The target was the YchJ-like middle NTF2-like domain-containing protein.

Target sequence: MTDSKQCPCTLGALYALCCGPLLSGQAPAATAEALMRSRYTAYVERNISYLLRTWHPSTRPSVLDPATIPTWCGLQIVRTERGRTDDDEGFVEFVATALVRHKLCTLHEVSRFVREAGQWLYVSGDLLEDGGPEEIRSSKTGRNDPCPCGSGKKYKKCCGTAA

Starting minibinder sequence: QKKKKLKKKTTTRKFKINGIDLIVTDTRYTDEDGDEEDVISLASKKSEKKLTREQIFSAWEIIVLLLQ

Co-folded model of the target and the binder:
């Protein structure tokens, strides 16, 4: 069952073929986008160790309490700028959706990544004013579709619940 | 994947949390069946001190409680 698990990063691949090898340390992320997706998956899994070791030292928090991490409902990559295998800096604009006390909250951010000693690292991000693309929720996850958080419930009965 | 028809209403509010000025947007989506869903987003001015991840998560908790 776990070998057939869909990757939380919503790329459409199985976990074992997407973020799994990255979180386990079997391979480094090849691109800034791959790192960003793996860090999203790490937030879903509350994998603090992975988050901290992929954080650039200049901005890395000394501690990240897993109890503060909300339940994640989805991720959409909006665009990328550089961050390819032969770059050493990249930017990823994304919208991530969390469920907080029965309300959806979005993180719309342009994140900066750098590659040092062959390793992509998250540096920082800017919060954008818009709440995220309306189309992500309406075009990708129907009310009766399985919830992207991985609960096994329908979206409308899980992350799509207003109350 | 078919795009669903949604009606959208947006309310913007200003909050100050931990000394950081935030712009909070509360968007209400209503589908053809009349089902509603609220989505909350945060932004800060570009020149202001950046929120840490934990500060963002805490701000969400506070704002959701205040908007109930």
């Amino acid at each position: 069952m776990t070998d057939s698990k869909q990757c939380p990063c919503t790329l459409g691949a199985l976990y074992a073929l997407c973020c799994g090898p990255l979180l386990s340390g079997q391979a480094p992320a090849a691109t800034a986008e791959a790192l960003m997706r793996s860090r999203y998956t790490a937030y879903v899994e509350r994998n603090i160790s992975y988050l901290l070791r992929t954080w650039h030292p200049s901005t890395r928090p000394s501690v990240l309490d897993p109890a503060t991490i909300p339940t994640w409902c989805g991720l959409q990559i909006v665009r990328t700028e550089r961050g390819r295998t032969d770059d050493d800096e990249g930017f990823v604009e994304f919208v991530a959706t969390a469920l907080v006390r029965h309300k959806l909250c979005t993180l719309h951010e342009v994140s900066r990544f750098v590659r040092e000693a062959g390793q992509w690292l998250y540096v920082s991000g800017d919060l954008l004013e818009d709440g995220g693309p309306e189309e992500i929720r309406s075009s990708k996850t129907g009310r009766n579709d399985p919830c992207p958080c991985g609960s096994g419930k329908k979206y409308k009965k899980c992350c799509g619940t207003a109350a | 994947q078919k795009k669903k028809k949604l009606k959208k209403k947006t309310t913007t509010r200003k909050f100050k949390i931990n000394g950081i000025d935030l712009i909070v947007t509360d968007t209400r989506y209503t589908d053809e069946d009349g089902d509603e869903e609220d989505v909350i987003s945060l932004a800060s001015k570009k020149s202001e001190k950046k929120l840490t991840r934990e500060q963002i998560f805490s701000a969400w908790e506070i704002i959701v409680l205040l908007l109930q």

Every structure and binding outcome here was predicted by computation, with no measured affinity behind it.

The first round made the binder edits p.Val39Met and p.Glu61Tyr. Val39, on the third strand, had rested against target Leu104, while Glu61, on the helix, had touched target Val100 and formed a salt bridge with Arg101. The variant scored below the starting design, which remained the current lead. Met39 gained a contact with target Thr106, and Tyr61 lay against Val100 and Arg101 but could not form the salt bridge. Losing that charge pair may have outweighed the added packing.

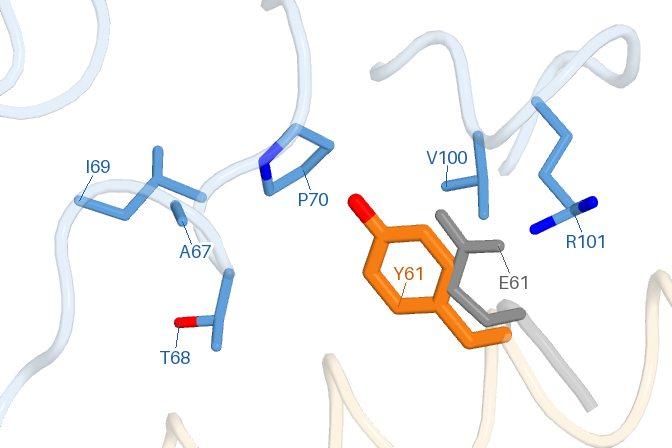
The edit p.Glu61Tyr near target Pro70, Val100 and Arg101, with the old side chain in gray, the new one in orange and target residues in blue. In every panel, a dashed line is a polar contact in that particular model; a bond that most other predictions lack is treated as absent in the text.

Round two combined p.Glu37Ile and p.Leu65Glu. On the third strand, Glu37 had touched target Leu104 and hydrogen-bonded to Tyr155; on the helix, Leu65 had leaned against target Arg101. This pair scored above the starting design and became the current lead. Ile37 kept the Leu104 contact without the hydrogen bond, and Glu65 formed a salt bridge with Arg101. Another carboxylate beside the arginine plausibly helped, although neither edit was tested alone.

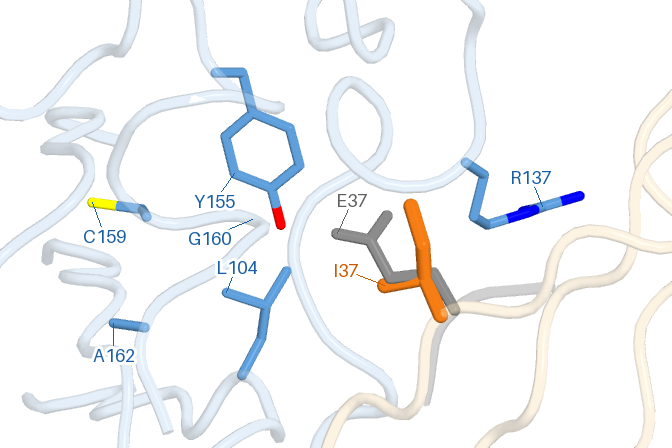
The edit p.Glu37Ile with target Leu104, Arg137 and Tyr155.

Round three introduced p.Ala43Tyr and p.Gln68Tyr. Ala43, on the third strand, had contacted target Leu128 and Glu129, and the terminal Gln68 had grazed target Arg101. The result scored about level with the current lead and was not kept. The binder's Tyr43 met the same neighbors as alanine, while Tyr68 touched target Lys103 and made a backbone hydrogen bond to His102. These gains may have been offset as binder Ile37 and Asp38 lost interactions with target Leu104.

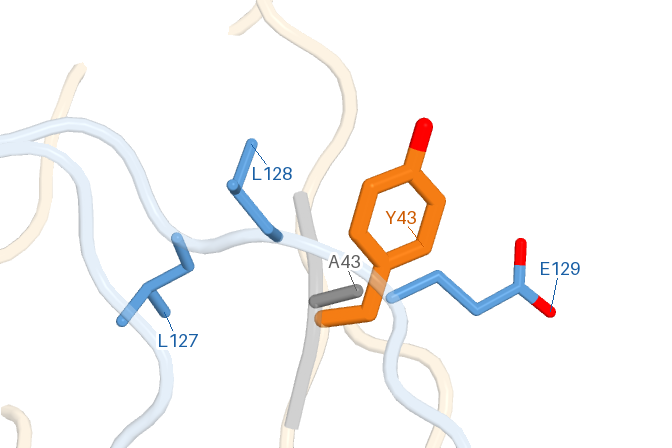
The edit p.Ala43Tyr beside target Leu127, Leu128 and Glu129.

In round four, p.Asp35Glu and p.Ser44Ala on the third strand accompanied p.Phe57Tyr on the helix. Asp35 had paired with target Arg143, Ser44 had shared a backbone hydrogen bond with target Leu127, and Phe57 had nestled among target Tyr43, Ile69, Pro70 and Trp72. The combination scored below the current lead. Glu35 preserved the salt bridge, but Ala44 lost the backbone bond, and Tyr57 exchanged target Tyr43 for Thr68. Binder Arg53 also let go of target Tyr43 and Tyr122, suggesting that the added hydroxyl unsettled the helix in this largely nonpolar site.

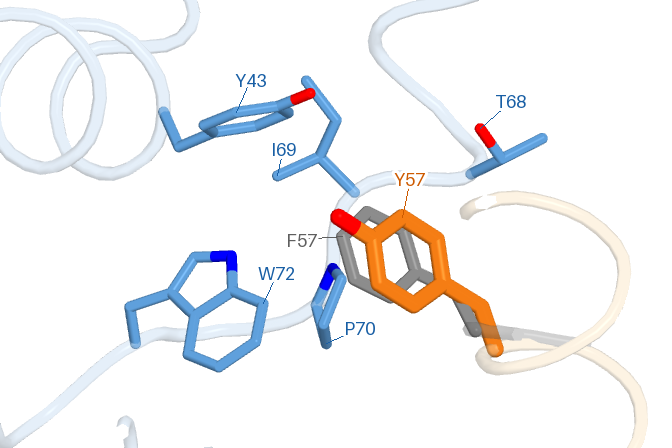
The edit p.Phe57Tyr among target Tyr43, Thr68, Ile69, Pro70 and Trp72.

Round five tried p.Leu51Trp, p.Val64Glu and p.Gln68Tyr. The loop residues Leu51 and Gln68 had only brushed target Leu127 and Arg101, respectively, whereas Val64, on the helix, had sat against target Val100, Arg101 and Lys103. The variant scored far below the current lead, and no reliable bound arrangement emerged. Since Tyr68 had been tolerated earlier, suspicion fell on the bulky tryptophan or a partly buried glutamate, but there were no contacts to settle the matter.

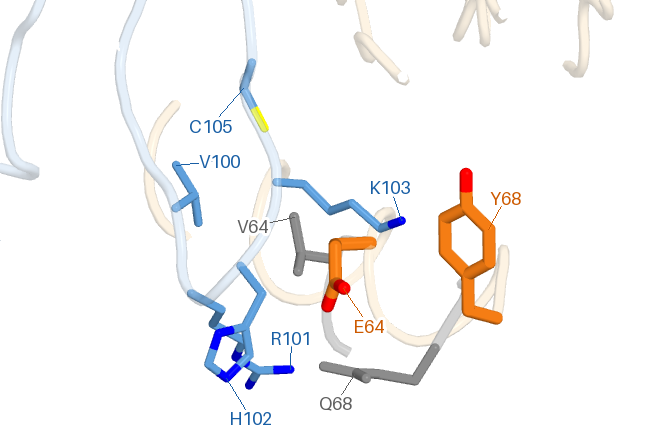
The edits p.Val64Glu and p.Gln68Tyr with target Val100, Arg101, His102 and Lys103.

Round six brought p.Asp35Ser, p.Ile40Gly and p.Ile56Ser. Asp35 had bridged to target Arg143. Farther along that strand, Ile40 had touched target Lys103 and Cys105 while pairing its backbone with Leu104 and Thr106; on the helix, Ile56 had met target Leu107 and Leu127. Together the edits scored far below the current lead. The binder could not be placed with confidence, perhaps because hydrophobic surface had been stripped away and flexible glycine supports strand pairing poorly.

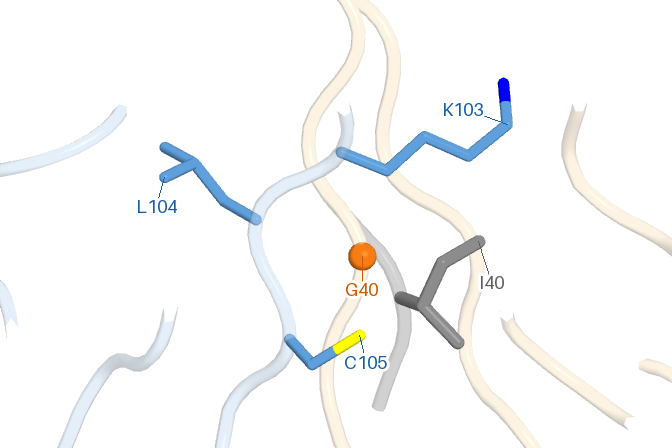
The edit p.Ile40Gly, laid onto the earlier design's pose, near target Lys103, Leu104 and Cys105.

Round seven joined p.Ser41Leu to p.Phe57Ile and p.Trp60Ile. Ser41, on the third strand, had skimmed target Thr106. On the helix, Phe57 had occupied its site between target Tyr43 and Trp72, and Trp60 had spanned target Pro70, Trp72, Ala98, Val100, Cys105 and Leu107. This design scored far below the current lead. Leu41 gained packing, but Ile57 reached only target Tyr43 and Pro70, and Ile60 only Val100 and Cys105. Branched aliphatic groups apparently could not cover the surface that the flat rings had.

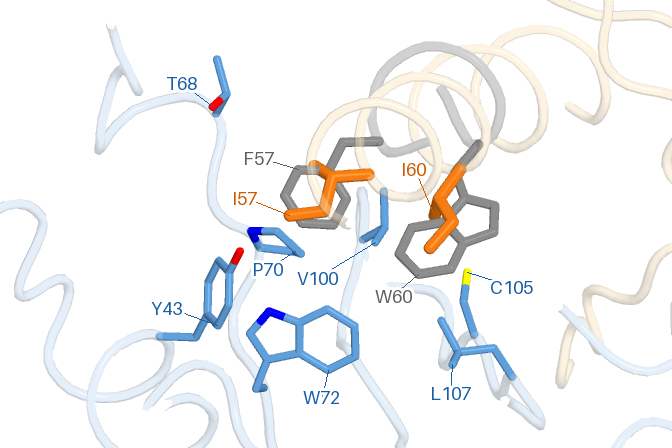
The edits p.Trp60Ile and p.Phe57Ile with target Tyr43, Pro70, Trp72, Val100 and Cys105.

Round eight paired p.Leu6Met, at a loop position with no lasting target contact, with p.Trp60Val, which replaced the ring lying between target Pro70 and Leu107. The pair scored below the current lead. Met6 stayed off the interface, and Val60 retained only target Cys105. Binder Glu61 and Val64 lost packing too, making removal of the broad indole the likelier cause.

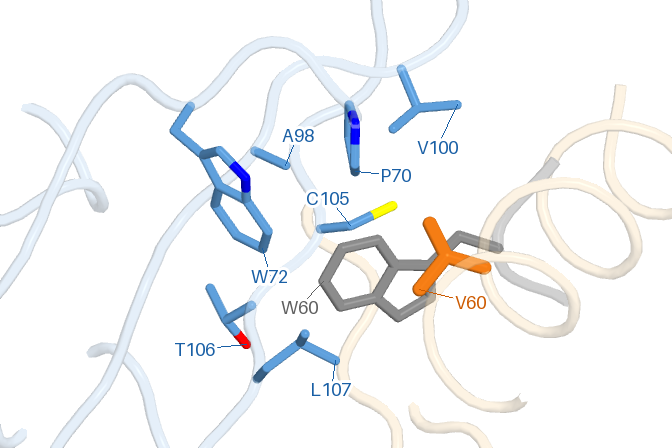
The edit p.Trp60Val among target Pro70, Trp72, Ala98, Val100, Cys105 and Leu107.

Both edits of round nine, p.Phe57Ser and p.Glu61Leu, lay on the helix. Phe57 had contacted target Tyr43, Ile69, Pro70 and Trp72, and Glu61 had engaged Val100 and Arg101. The current lead scored far above this variant. Both replacements made only glancing contact, and binder Asp38 and Val39 lost interactions with target Leu104. Giving up an aromatic anchor and a salt bridge together probably loosened the wider interface.

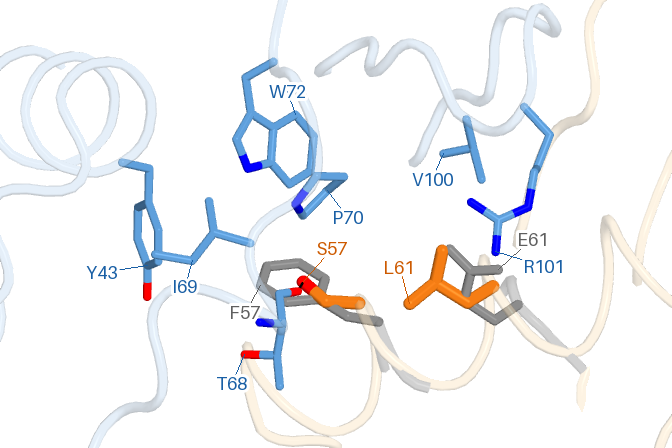
The edits p.Phe57Ser and p.Glu61Leu near target Tyr43, Pro70, Trp72, Val100 and Arg101.

Round ten made p.Phe15Met, p.Ala43Val and p.Glu54Gln. Phe15, on the first strand, had no persistent target partner, and Ala43 had touched target Leu128 and Glu129. On the helix, Glu54 had contacted target Leu64 and hydrogen-bonded to the backbone of Asp65. Scoring above the current lead, the variant took its place. Val43 extended to target Leu127, Gln54 kept only the Leu64 contact, and Met15 remained uninvolved. Valine's preference for strands and its added nonpolar contact offered a possible explanation, though its share was not isolated and binder Ile56 lost touch with target Leu107.

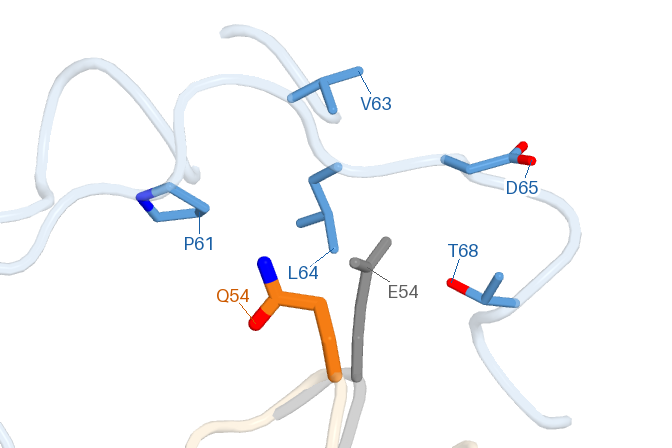
The edit p.Glu54Gln beside target Val63, Leu64, Asp65 and Thr68.

Round eleven tested p.Ile37Leu and p.Ile56Phe. Ile37 had by then lain against target Leu104 and Tyr155, and Ile56 against target Leu127. The design scored far below the current lead. Leu37 kept its partners and Phe56 added target Leu107, so the contacts alone did not explain the drop. The binder did shift, possibly to accommodate the larger ring beneath its helix.

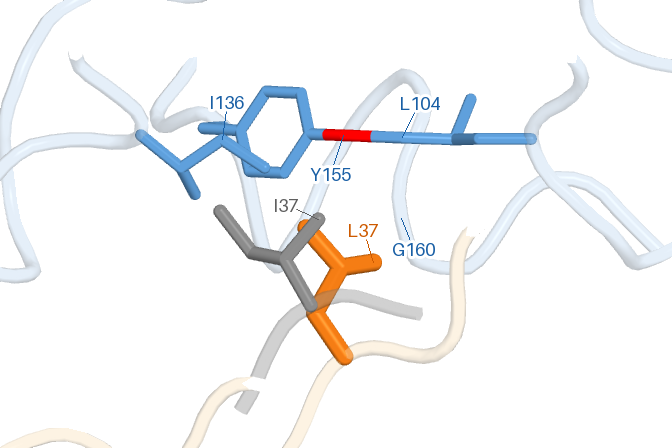
The edit p.Ile37Leu with target Leu104, Ile136 and Tyr155.

Round twelve comprised p.Asp35Glu, p.Val43Ser and p.Trp60Phe. Asp35 had only grazed target Gly142, Val43 had covered target Leu127 through Glu129, and Trp60 had filled its broad hydrophobic site. These edits scored far below the current lead. The binder moved, Glu35 found no stable partner, and Ser43 held only Glu129. Phe60 touched target Cys105, Thr106 and Leu107 but missed Pro70, Trp72, Ala98 and Val100. A smaller aromatic ring seemed insufficient, although the serine may have contributed.

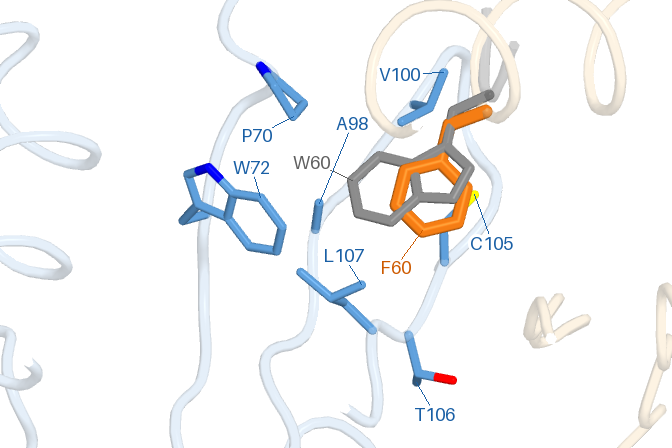
The edit p.Trp60Phe among target Pro70, Trp72, Val100, Cys105 and Leu107.

In round thirteen the edits were p.Tyr29Gln and p.Ile56Lys. Tyr29, on the second strand, had contacted target Gly132, and Ile56 had rested on target Leu127. The variant scored far below the current lead. Gln29 disengaged, while Lys56 kept Leu127 and added a salt bridge to target Glu109 and a hydrogen bond to the Gly125 backbone. The binder shifted, and its Ile37 and Val43 lost packing. The new polar bonds probably failed to repay the cost of putting a charge in a nonpolar position.

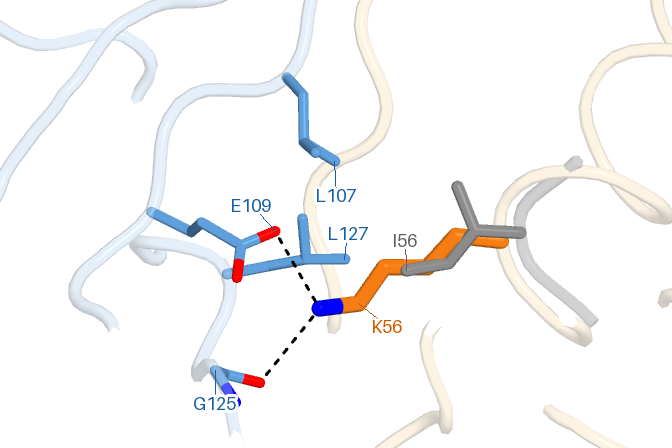
The edit p.Ile56Lys near target Leu107, Glu109, Gly125 and Leu127.

Round fourteen altered the third strand through p.Asp35Gln and p.Val43Met. Asp35 had been marginally in contact with target Gly142, and Val43 had met target Leu127, Leu128 and Glu129. The variant scored roughly even with the current lead, which was retained. Gln35 made no lasting contact, and Met43 kept Leu128 and Glu129. The Leu127 contact thus appeared dispensable here, which argued against crediting it alone for round ten.

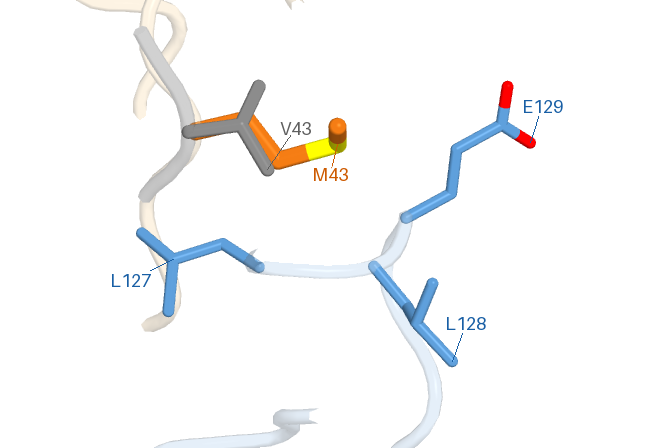
The edit p.Val43Met beside target Leu127, Leu128 and Glu129.

Round fifteen combined p.Asp35Gln, p.Lys50Tyr and p.Phe57Met. Asp35 had brushed target Gly142; Lys50, in a loop, had hydrogen-bonded to target Ser124 and paired with Asp126; and Phe57 had lain among target Tyr43, Ile69, Pro70 and Trp72. The result scored below the current lead. In a shifted pose, Gln35 skimmed the target's C-terminal tail, Tyr50 touched Ser124 without the salt bridge, and Met57 kept only Ile69 and Pro70. Losing either the charge pair or the ring-to-ring contacts could have been responsible.

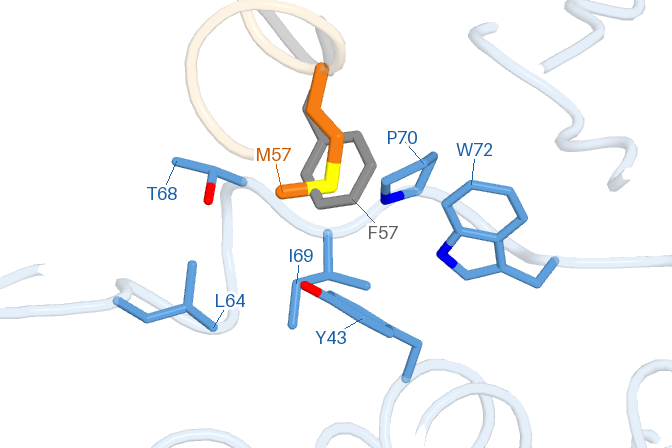
The edit p.Phe57Met among target Tyr43, Ile69, Pro70 and Trp72.

Round sixteen introduced p.Lys8Pro and p.Val64Ala. Lys8, in a loop, had hydrogen-bonded to the backbone of target Gly131, and Val64 had touched target Val100, Arg101 and Lys103. The variant scored above the current lead, and both edits were kept. Pro8 had no steady partner, while Ala64 preserved valine's contacts. Binder Tyr29 gained a hydrogen bond to target Lys140 and binder Asp31 a salt bridge to Lys156, although binder Ile37 left target Leu104 and binder Arg28 approached the like-charged Lys103. Alanine may have eased the helix's fit, or proline may have stiffened the loop; their effects were not separated.

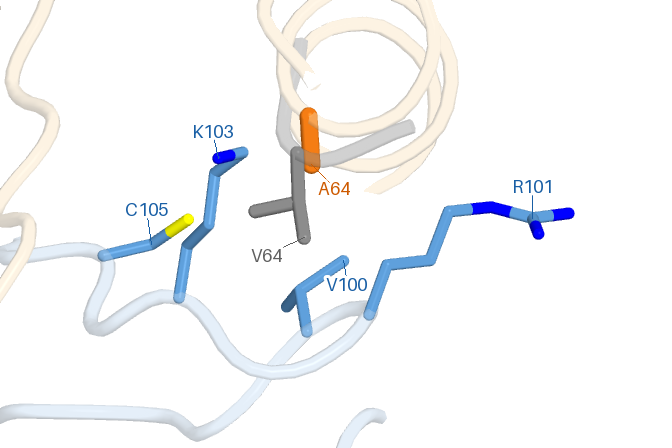
The edit p.Val64Ala with target Val100, Arg101, Lys103 and Cys105.

That design was the best overall and scored far above the start, with a confidently predicted interface. It carried p.Lys8Pro, p.Phe15Met, p.Glu37Ile, p.Ala43Val, p.Glu54Gln, p.Val64Ala and p.Leu65Glu.

Final sequence: QKKKKLKPKTTTRKMKINGIDLIVTDTRYTDEDGDEIDVISLVSKKSEKKLTRQQIFSAWEIIAELLQ

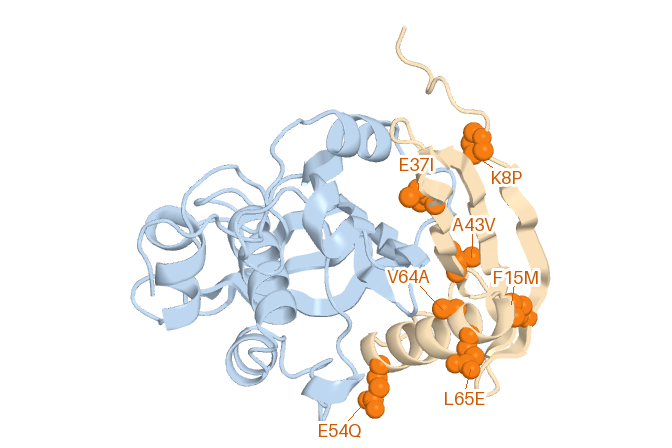
The whole final complex, with the target in pale blue, the binder in pale orange and side chains that differ from the start as orange spheres.

The predictions favored a binder that set a hydrophobic helix face beside a strand paired with the target's backbone. On the helix, they favored tryptophan at position 60 to span the site from target Pro70 to Leu107, phenylalanine at 57 against target Tyr43 and Trp72, isoleucine at 56 against target Leu127, and a small nonpolar residue at 64. On the strand, binder Asp38 and Ile40 supplied the backbone pairing along target Leu104 to Thr106, while position 43 accepted several nonpolar or aromatic side chains. Around this core, the preferred designs matched charges, placing binder Glu61 and Glu65 at target Arg101, binder Arg53 at target Glu109, and binder Lys50 at target Asp126.

Because edits always came in groups, the warnings were inferences. The predictions favored avoiding smaller side chains at binder positions 57 and 60, a hydroxyl at 57, bulky or polar replacements at 56, glycine at 40, and possibly a charge at 64 or tryptophan at 51. They also favored keeping the salt bridges at 50 and 61 over trading them for extra packing.